Mutations in a minibinder against a Crp/Fnr family regulator

The target was a Crp/Fnr family transcriptional regulator from the Terrabacteria group.

Target sequence: MAEINMFRNSPDLRTVAAGEVLFREGDTGDVMYAVTEGALHLSVDGRVVDEVGPGQIVGEMALIDQSPRSATATAAVDSTIVPVDRKRFVYLVQEHPTFALLVMELMAARLRRANTGG

Starting binder sequence: MEILDKILEILEERAEKYGERLRPFFFVAKQVKENHPGNPKIQERVLELAAELIEEEEERERRRRRQ

Structure prediction before any mutation:
């Protein structure tokens, strides 16, 4: 599994306490987040559908296609994250093939879960 | 390289057909092709994912049309 370590020393690290909601299903969003420590749960209709750990991202689809947040993100344990706006996201995709591949893999997994109803 | 160019053509064509569903994948795959031609492992993995997604979306559309 690809992991992104470039955010570990970011000056804009943000802490999220266990149980704290980062964003809610249906919200508009213009920032994605890279997880550097801890874990987030993604939930839809109150049901946890994914867990996101260090080296992974959440909220990237809102940047790419301007859709509302498709899930609620909640810290499963005390976590650290880095906010990434659209300009930085585009730059990272262009400059780092590992980041680009991770984003593709995450989008594919989420699309497949959406398509697989049973 | 020729295989990657072919996959990008297909992905671009399908992105237009399916609206916004495959456009993000085309965007990222195009960046990999244009900016990282010397990284064959990443390009190969991108190709695999793109091909899988194209097939899955074509099957999904055929299934919807059968309703």
């Amino acid at each position: 599994m690809a992991e992104i370590n470039m955010f570990r020393n970011s000056p804009d690290l943000r802490t999220v306490a266990a149980g704290e909601v980062l964003f809610r299903e249906g919200d508009t969003g213009d920032v994605m987040y890279a997880v550097t420590e801890g874990a987030l749960h993604l939930s839809v209709d109150g049901r946890v559908v994914d867990e996101v750990g260090p080296g992974q991202i959440v909220g990237e689809m809102a940047l790419i296609d301007q859709s509302p947040r498709s899930a609620t993100a909640t810290a499963a344990v005390d976590s650290t994250i880095v906010p990434v706006d659209r300009k930085r996201f585009v730059y990272l995709v262009q400059e780092h093939p590992t980041f680009a591949l991770l984003v593709m893999e995450l989008m594919a997994a989420r699309l497949r879960r959406a398509n697989t109803g049973g | 390289m020729e295989i990657l160019d072919k996959i990008l053509e297909i992905l671009e064509e399908r992105a237009e057909k399916y609206g916004e569903r495959l456009r993000p994948f085309f965007f990222v795959a195009k960046q990999v092709k244009e900016n990282h031609p010397g990284n064959p492992k990443i390009q190969e993995r991108v190709l695999e994912l793109a091909a899988e997604l194209i097939e899955e979306e074509e099957e999904r559309e055929r299934r919807r049309r059968r309703q």

All structures and binding outcomes here were predicted by computer, and none was measured in an experiment.

1. H36F gave a poorer predicted binder than the starting design. In a binder loop, H36 had hydrogen-bonded to the backbone of target Q94 and rested against target E95 and P97. The variant could not be placed reliably on the target, possibly in part because a phenylalanine side chain cannot make that bond.

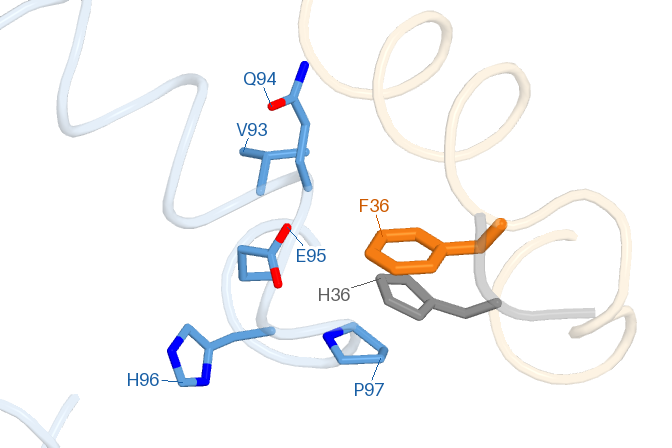
H36F near target Q94, E95 and P97, with the old side chain in gray, the new one in orange and target residues in blue. Each close-up shows one of several predicted models, with close polar atoms joined by dashes; some don't hold up in repeat predictions, and the text doesn't count them.

2. V28W, in helix 2, left predicted binding about level, and the starting design remained the current lead. Valine had touched target A100 and M104, whereas tryptophan reached F89, V93, M104 and M107. Binder P24 lost target I64 and binder F25 lost target M107 and A108, which may have offset the larger ring's reach.

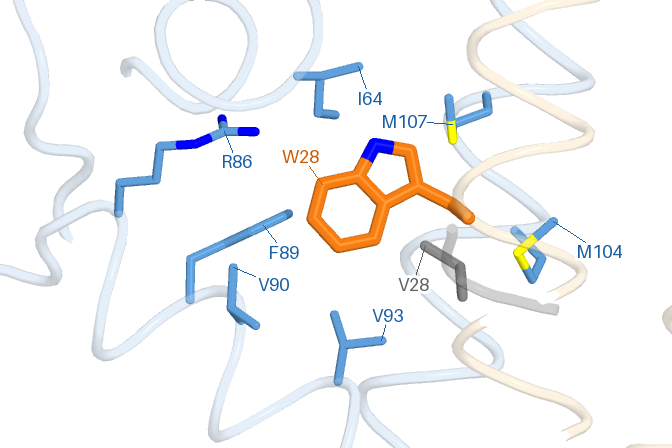
V28W among target F89, V93, M104 and M107.

3. P24N came out behind in the prediction. The helix 2 proline had sat against target M61 and I64, and with asparagine no dependable binding arrangement emerged. A polar amide probably suited this hydrophobic patch less well than the compact proline ring.

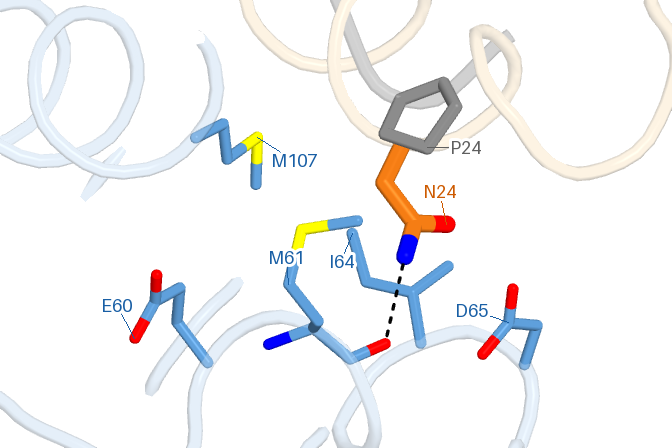
P24N beside target M61 and I64.

4. With Q31L, the modelled interface improved greatly, and the variant became the current lead. The helix 2 glutamine had touched target V93 and hydrogen-bonded to Q94. Leucine instead nestled against target F89, V90 and V93, while binder N35 took up a hydrogen bond to target Q94. The gain probably came from covering a hydrophobic patch while leaving its polar neighbor a partner.

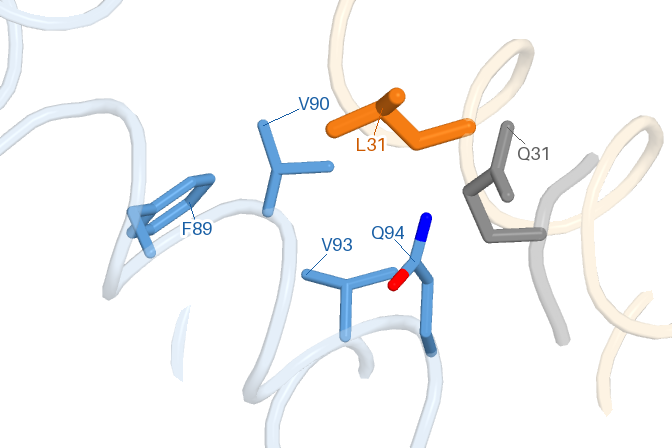
Q31L with target F89, V90, V93 and Q94.

5. R23Q, F25K and L53W together made a far poorer predicted binder, with no trustworthy placement on the target. Binder R23 had formed a salt bridge with target D65, binder F25 had covered target M104, M107, A108 and L111, and binder L53 had met target A108. Burying a lysine in that hydrophobic surface was a plausible cost, but removing the salt bridge or adding a bulky tryptophan could also have contributed.

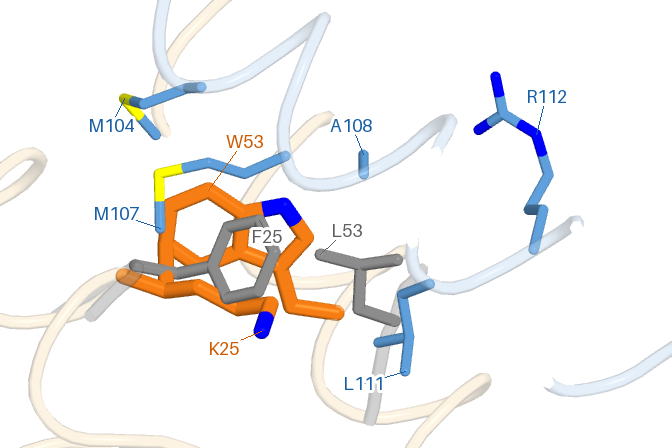
F25K and L53W near target M104, M107, A108 and L111.

6. I10D came out ahead in the prediction and was carried forward. Neither isoleucine nor aspartate at this helix 1 position had a lasting contact with the target, so the contacts did not explain the gain.

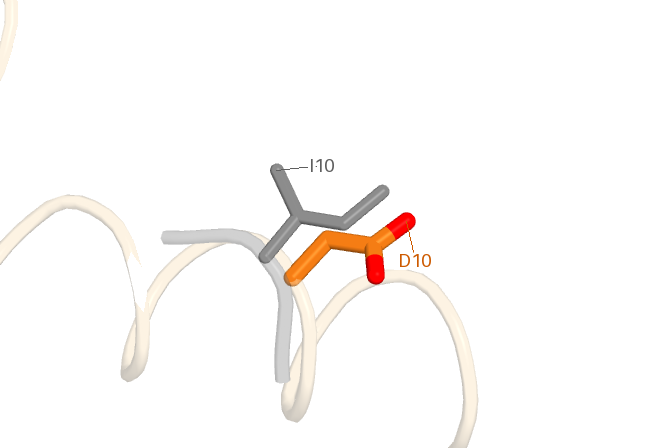
I10D, with no target residue near enough to be drawn.

7. D5E, E48D and L49I produced a better predicted binder, which became the current lead. Binder positions 5 and 48 had no persistent target contact before or after. In helix 3, L49 had touched target M104, E105 and A108; isoleucine kept only M104, while binder L53 gained target L111. This variant alone could not apportion the credit.

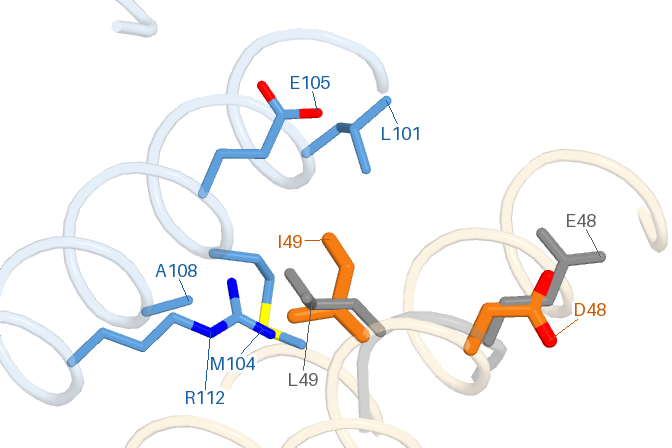
L49I and E48D with target M104, E105 and A108.

8. On reverting position 49 with I49L, the modelled interface deteriorated, so isoleucine stayed. Leucine touched target E105 as well as M104, but binder L53 lost target L111. This single mutation supported a role for I49 in the preceding gain, perhaps because its branching near the backbone let helix 3 settle more favorably.

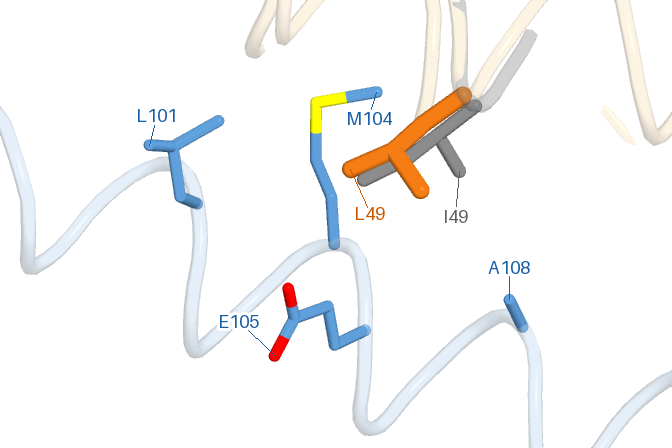
I49L beside target M104 and E105.

9. F25L, F27S and V32I, all in helix 2, fell far behind in the prediction. Binder L25 kept target M104 but gave up M107, A108 and L111. Binder F27 had lain against target I64, R86 and F89, whereas serine only grazed I64. Binder I32 made firmer contact with target A100, apparently too little to compensate for the missing aromatic rings.

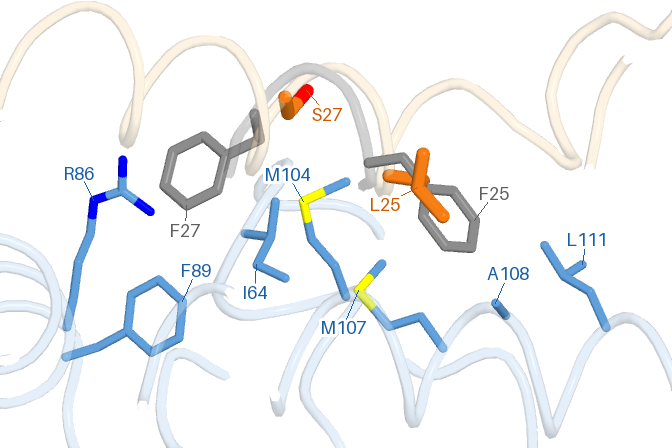
F25L and F27S with target I64, R86, F89, M104 and M107.

10. F27W, V28I and V46A improved the modelled interface, and all three entered the current lead. Binder W27 retained target I64, R86 and F89. Binder I28 added target M107 to valine's F89, A100 and M104, while A46 in helix 3 kept target M104 and released L101. More bulk on helix 2 and less on helix 3 may have made a closer fit, though no mutation was tested alone.

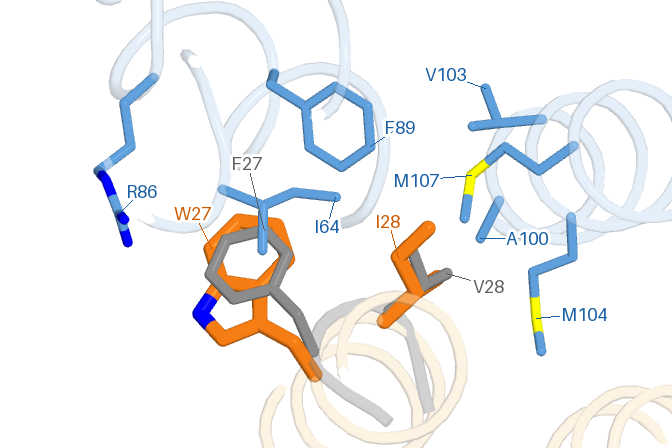
V28I and F27W among target I64, R86, F89, M104 and M107.

11. The variant with L22K, A46V and E56K was a much poorer predicted binder. Binder K22 leaned on target L111, and binder V46 regained target L101. Binder E56 had formed a salt bridge with target R112, which lysine scarcely reached, and binder R21 lost its hydrogen bond to target N115. Reversing the charge beside an arginine was a likely, though not isolated, cause.

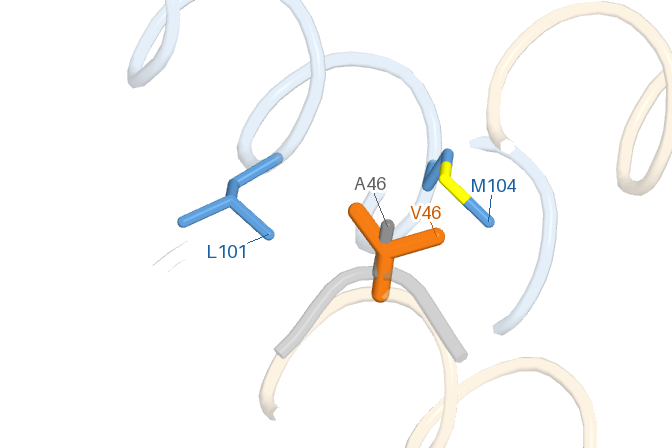
A46V next to target L101 and M104.

12. With N35S, H36Y and A46I, the modelled interface deteriorated sharply. The shorter binder S35 lost asparagine's hydrogen bond to target Q94, although binder Y36 preserved the bonds to the backbone of target V93 and Q94. Binder I46 added target L101, and binder I49 lost target E105. The missing hydrogen bond, or the extra bulk at positions 36 and 46, could have been responsible.

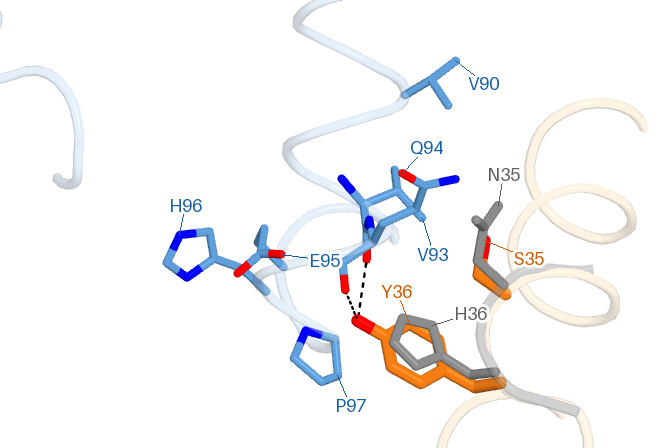
H36Y and N35S near target V93, Q94 and P97.

13. I28V, I42V and E57V came out behind in the prediction. Shortening the isoleucines cost binder position 28 its contact with target M107 and position 42 its contact with target T98. Binder position 57 only brushed target N115 either way. Hydrogen bonds from binder R21 to target N115 and binder H36 to the target Q94 backbone also disappeared, suggesting that several small losses added up.

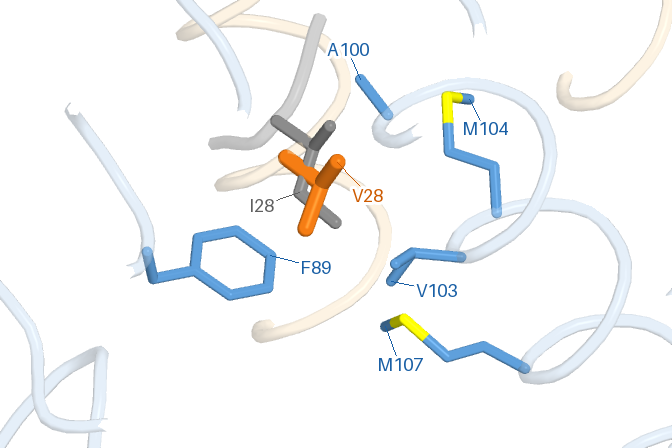
I28V with target F89, A100, M104 and M107.

14. H36K, E52D and R60Y yielded a far poorer predicted binder. Binder K36 kept none of histidine's hold on target V93, Q94 and P97, and binder Y60 lost arginine's contact with target N115. Binder D52 retained the negative charge but not the salt bridge to target R112, probably because aspartate is shorter. The three effects could not be separated.

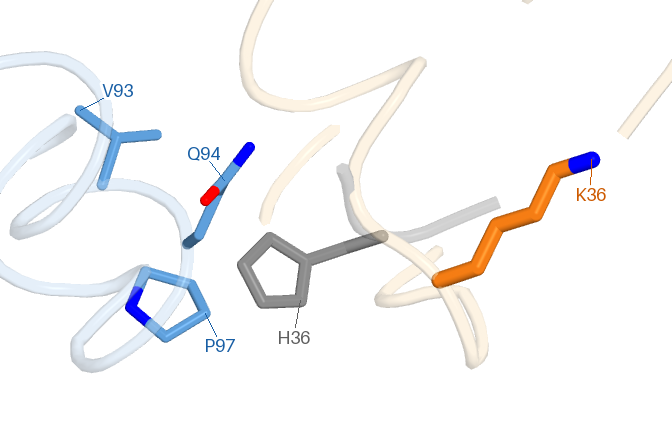
H36K beside target V93, Q94 and P97.

15. Under H36M, I49Q and L53F, the modelled interface deteriorated greatly. Binder M36 touched target P97 but made no backbone hydrogen bonds. Binder Q49 bonded to the backbone of target L101, bringing a polar group beside M104. Binder F53 met target M104, E105 and A108 where leucine had met A108 and L111, and binder E52 lost its salt bridge to target R112. The new contacts apparently did not make up for the old.

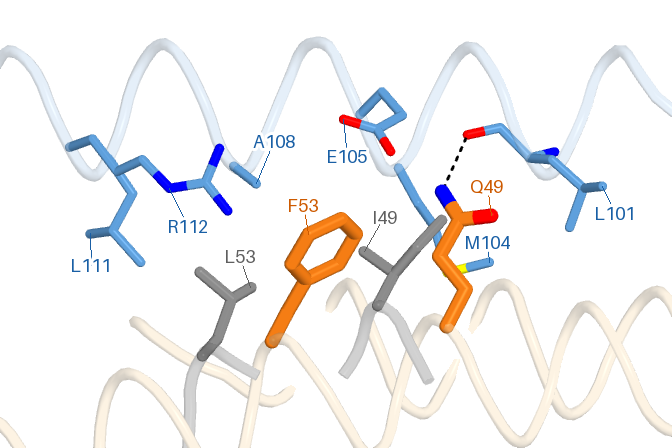
I49Q and L53F with target L101, M104, E105 and A108.

16. F25W, I49V and L53Y put the variant far behind the current lead in the prediction. Binder W25 kept phenylalanine's contacts and added target L111. However, binder V49 lost target L101 and E105, and binder Y53 lost target A108. Two enlarged side chains near target L111 may have crowded each other and loosened the fit of helix 3.

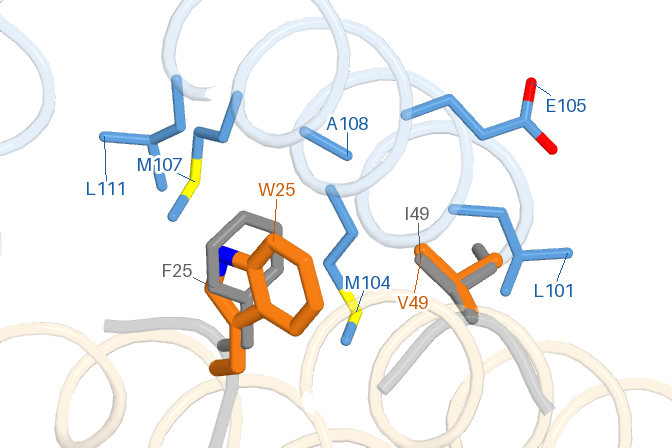
F25W and I49V near target L101, M104, A108 and L111.

17. R60S made no appreciable difference to predicted binding and was not kept. The helix 3 arginine had rested on target N115, while serine found no steady partner, so that contact appeared dispensable.

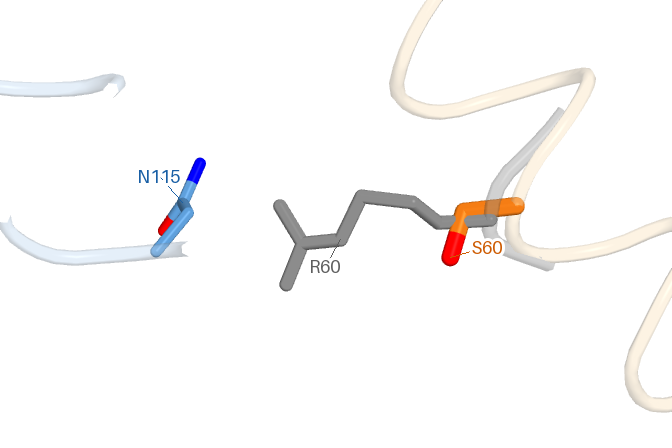
R60S with target N115.

18. Combining R45M, L53A and E57Y gave a poorer predicted binder. Binder M45 still touched target L101, and binder Y57 settled against target L111 and N115. Binder A53, however, hardly reached target A108 and L111, which leucine had covered. This may have explained the decline, along with the lost links from binder R21 to target N115 and binder E52 to target R112.

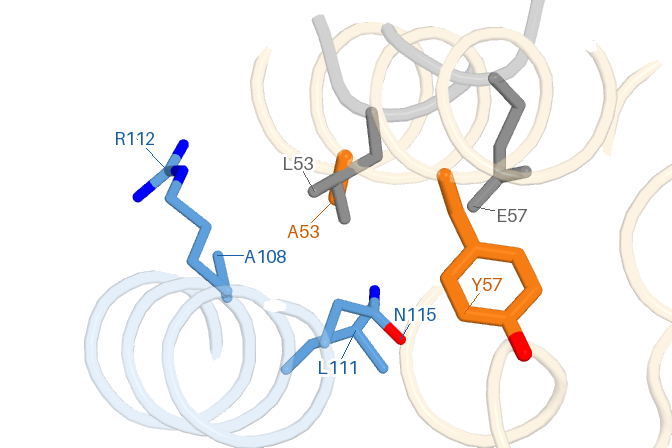
L53A and E57Y beside target A108, L111, R112 and N115.

19. P24L came out behind in the prediction. Leucine kept target I64 but exchanged M61 for E60 and M107, while binder I28 lost target M107. Since polar asparagine had also fared worse here, proline's compact shape or backbone constraint probably mattered beyond hydrophobicity alone.

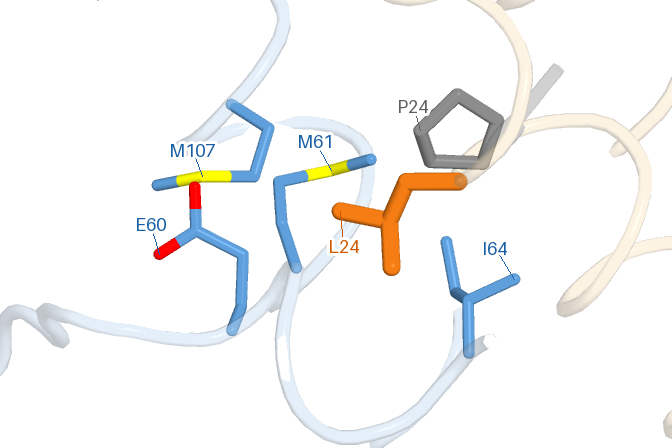
P24L among target E60, M61, I64 and M107.

The best design overall was variant 10, carrying D5E, I10D, F27W, V28I, Q31L, V46A, E48D and L49I. It was a far better predicted binder than the start, and its interface was modelled with confidence.

Final binder sequence: MEILEKILEDLEERAEKYGERLRPFFWIAKLVKENHPGNPKIQERALDIAAELIEEEEERERRRRRQ

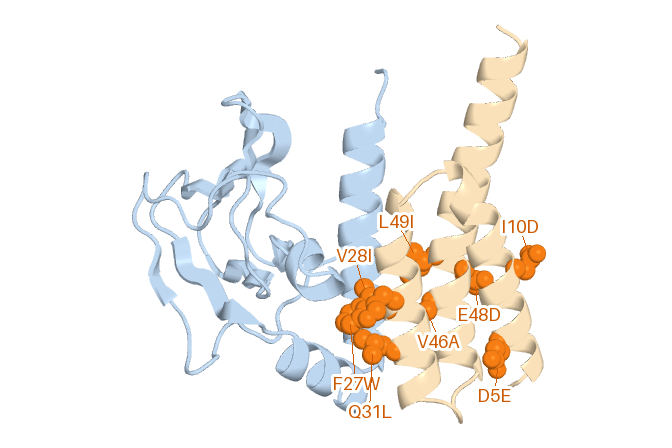
The whole final complex, with the target in pale blue, the binder in pale orange and side chains that differ from the start as orange spheres.

Against this target, the predictions favored a closely fitted hydrophobic center. On binder helix 2, the clearest preference was leucine at 31, against target F89, V90 and V93, along with proline at 24, against target M61 and I64. Combined mutations also supported phenylalanine at 25 and isoleucine at 28 over target M104 and M107, and an aromatic ring at 27 by target I64, R86 and F89. On helix 3, isoleucine was preferred to leucine at 49, with less direct support for a small residue at 46 and leucine at 53.

Around that center, the predictions favored polar partners: binder N35 for target Q94, binder H36 for the backbone of target V93 and Q94, binder R21 for target N115, and glutamates at binder positions 52 and 56 for target R112. They disfavored replacing binder P24 or H36. Variants that removed the rings at binder positions 25 and 27, enlarged 46, resized 53, or shortened or reversed the acids facing target R112 also fell behind, although each of those mutations was tested only alongside others.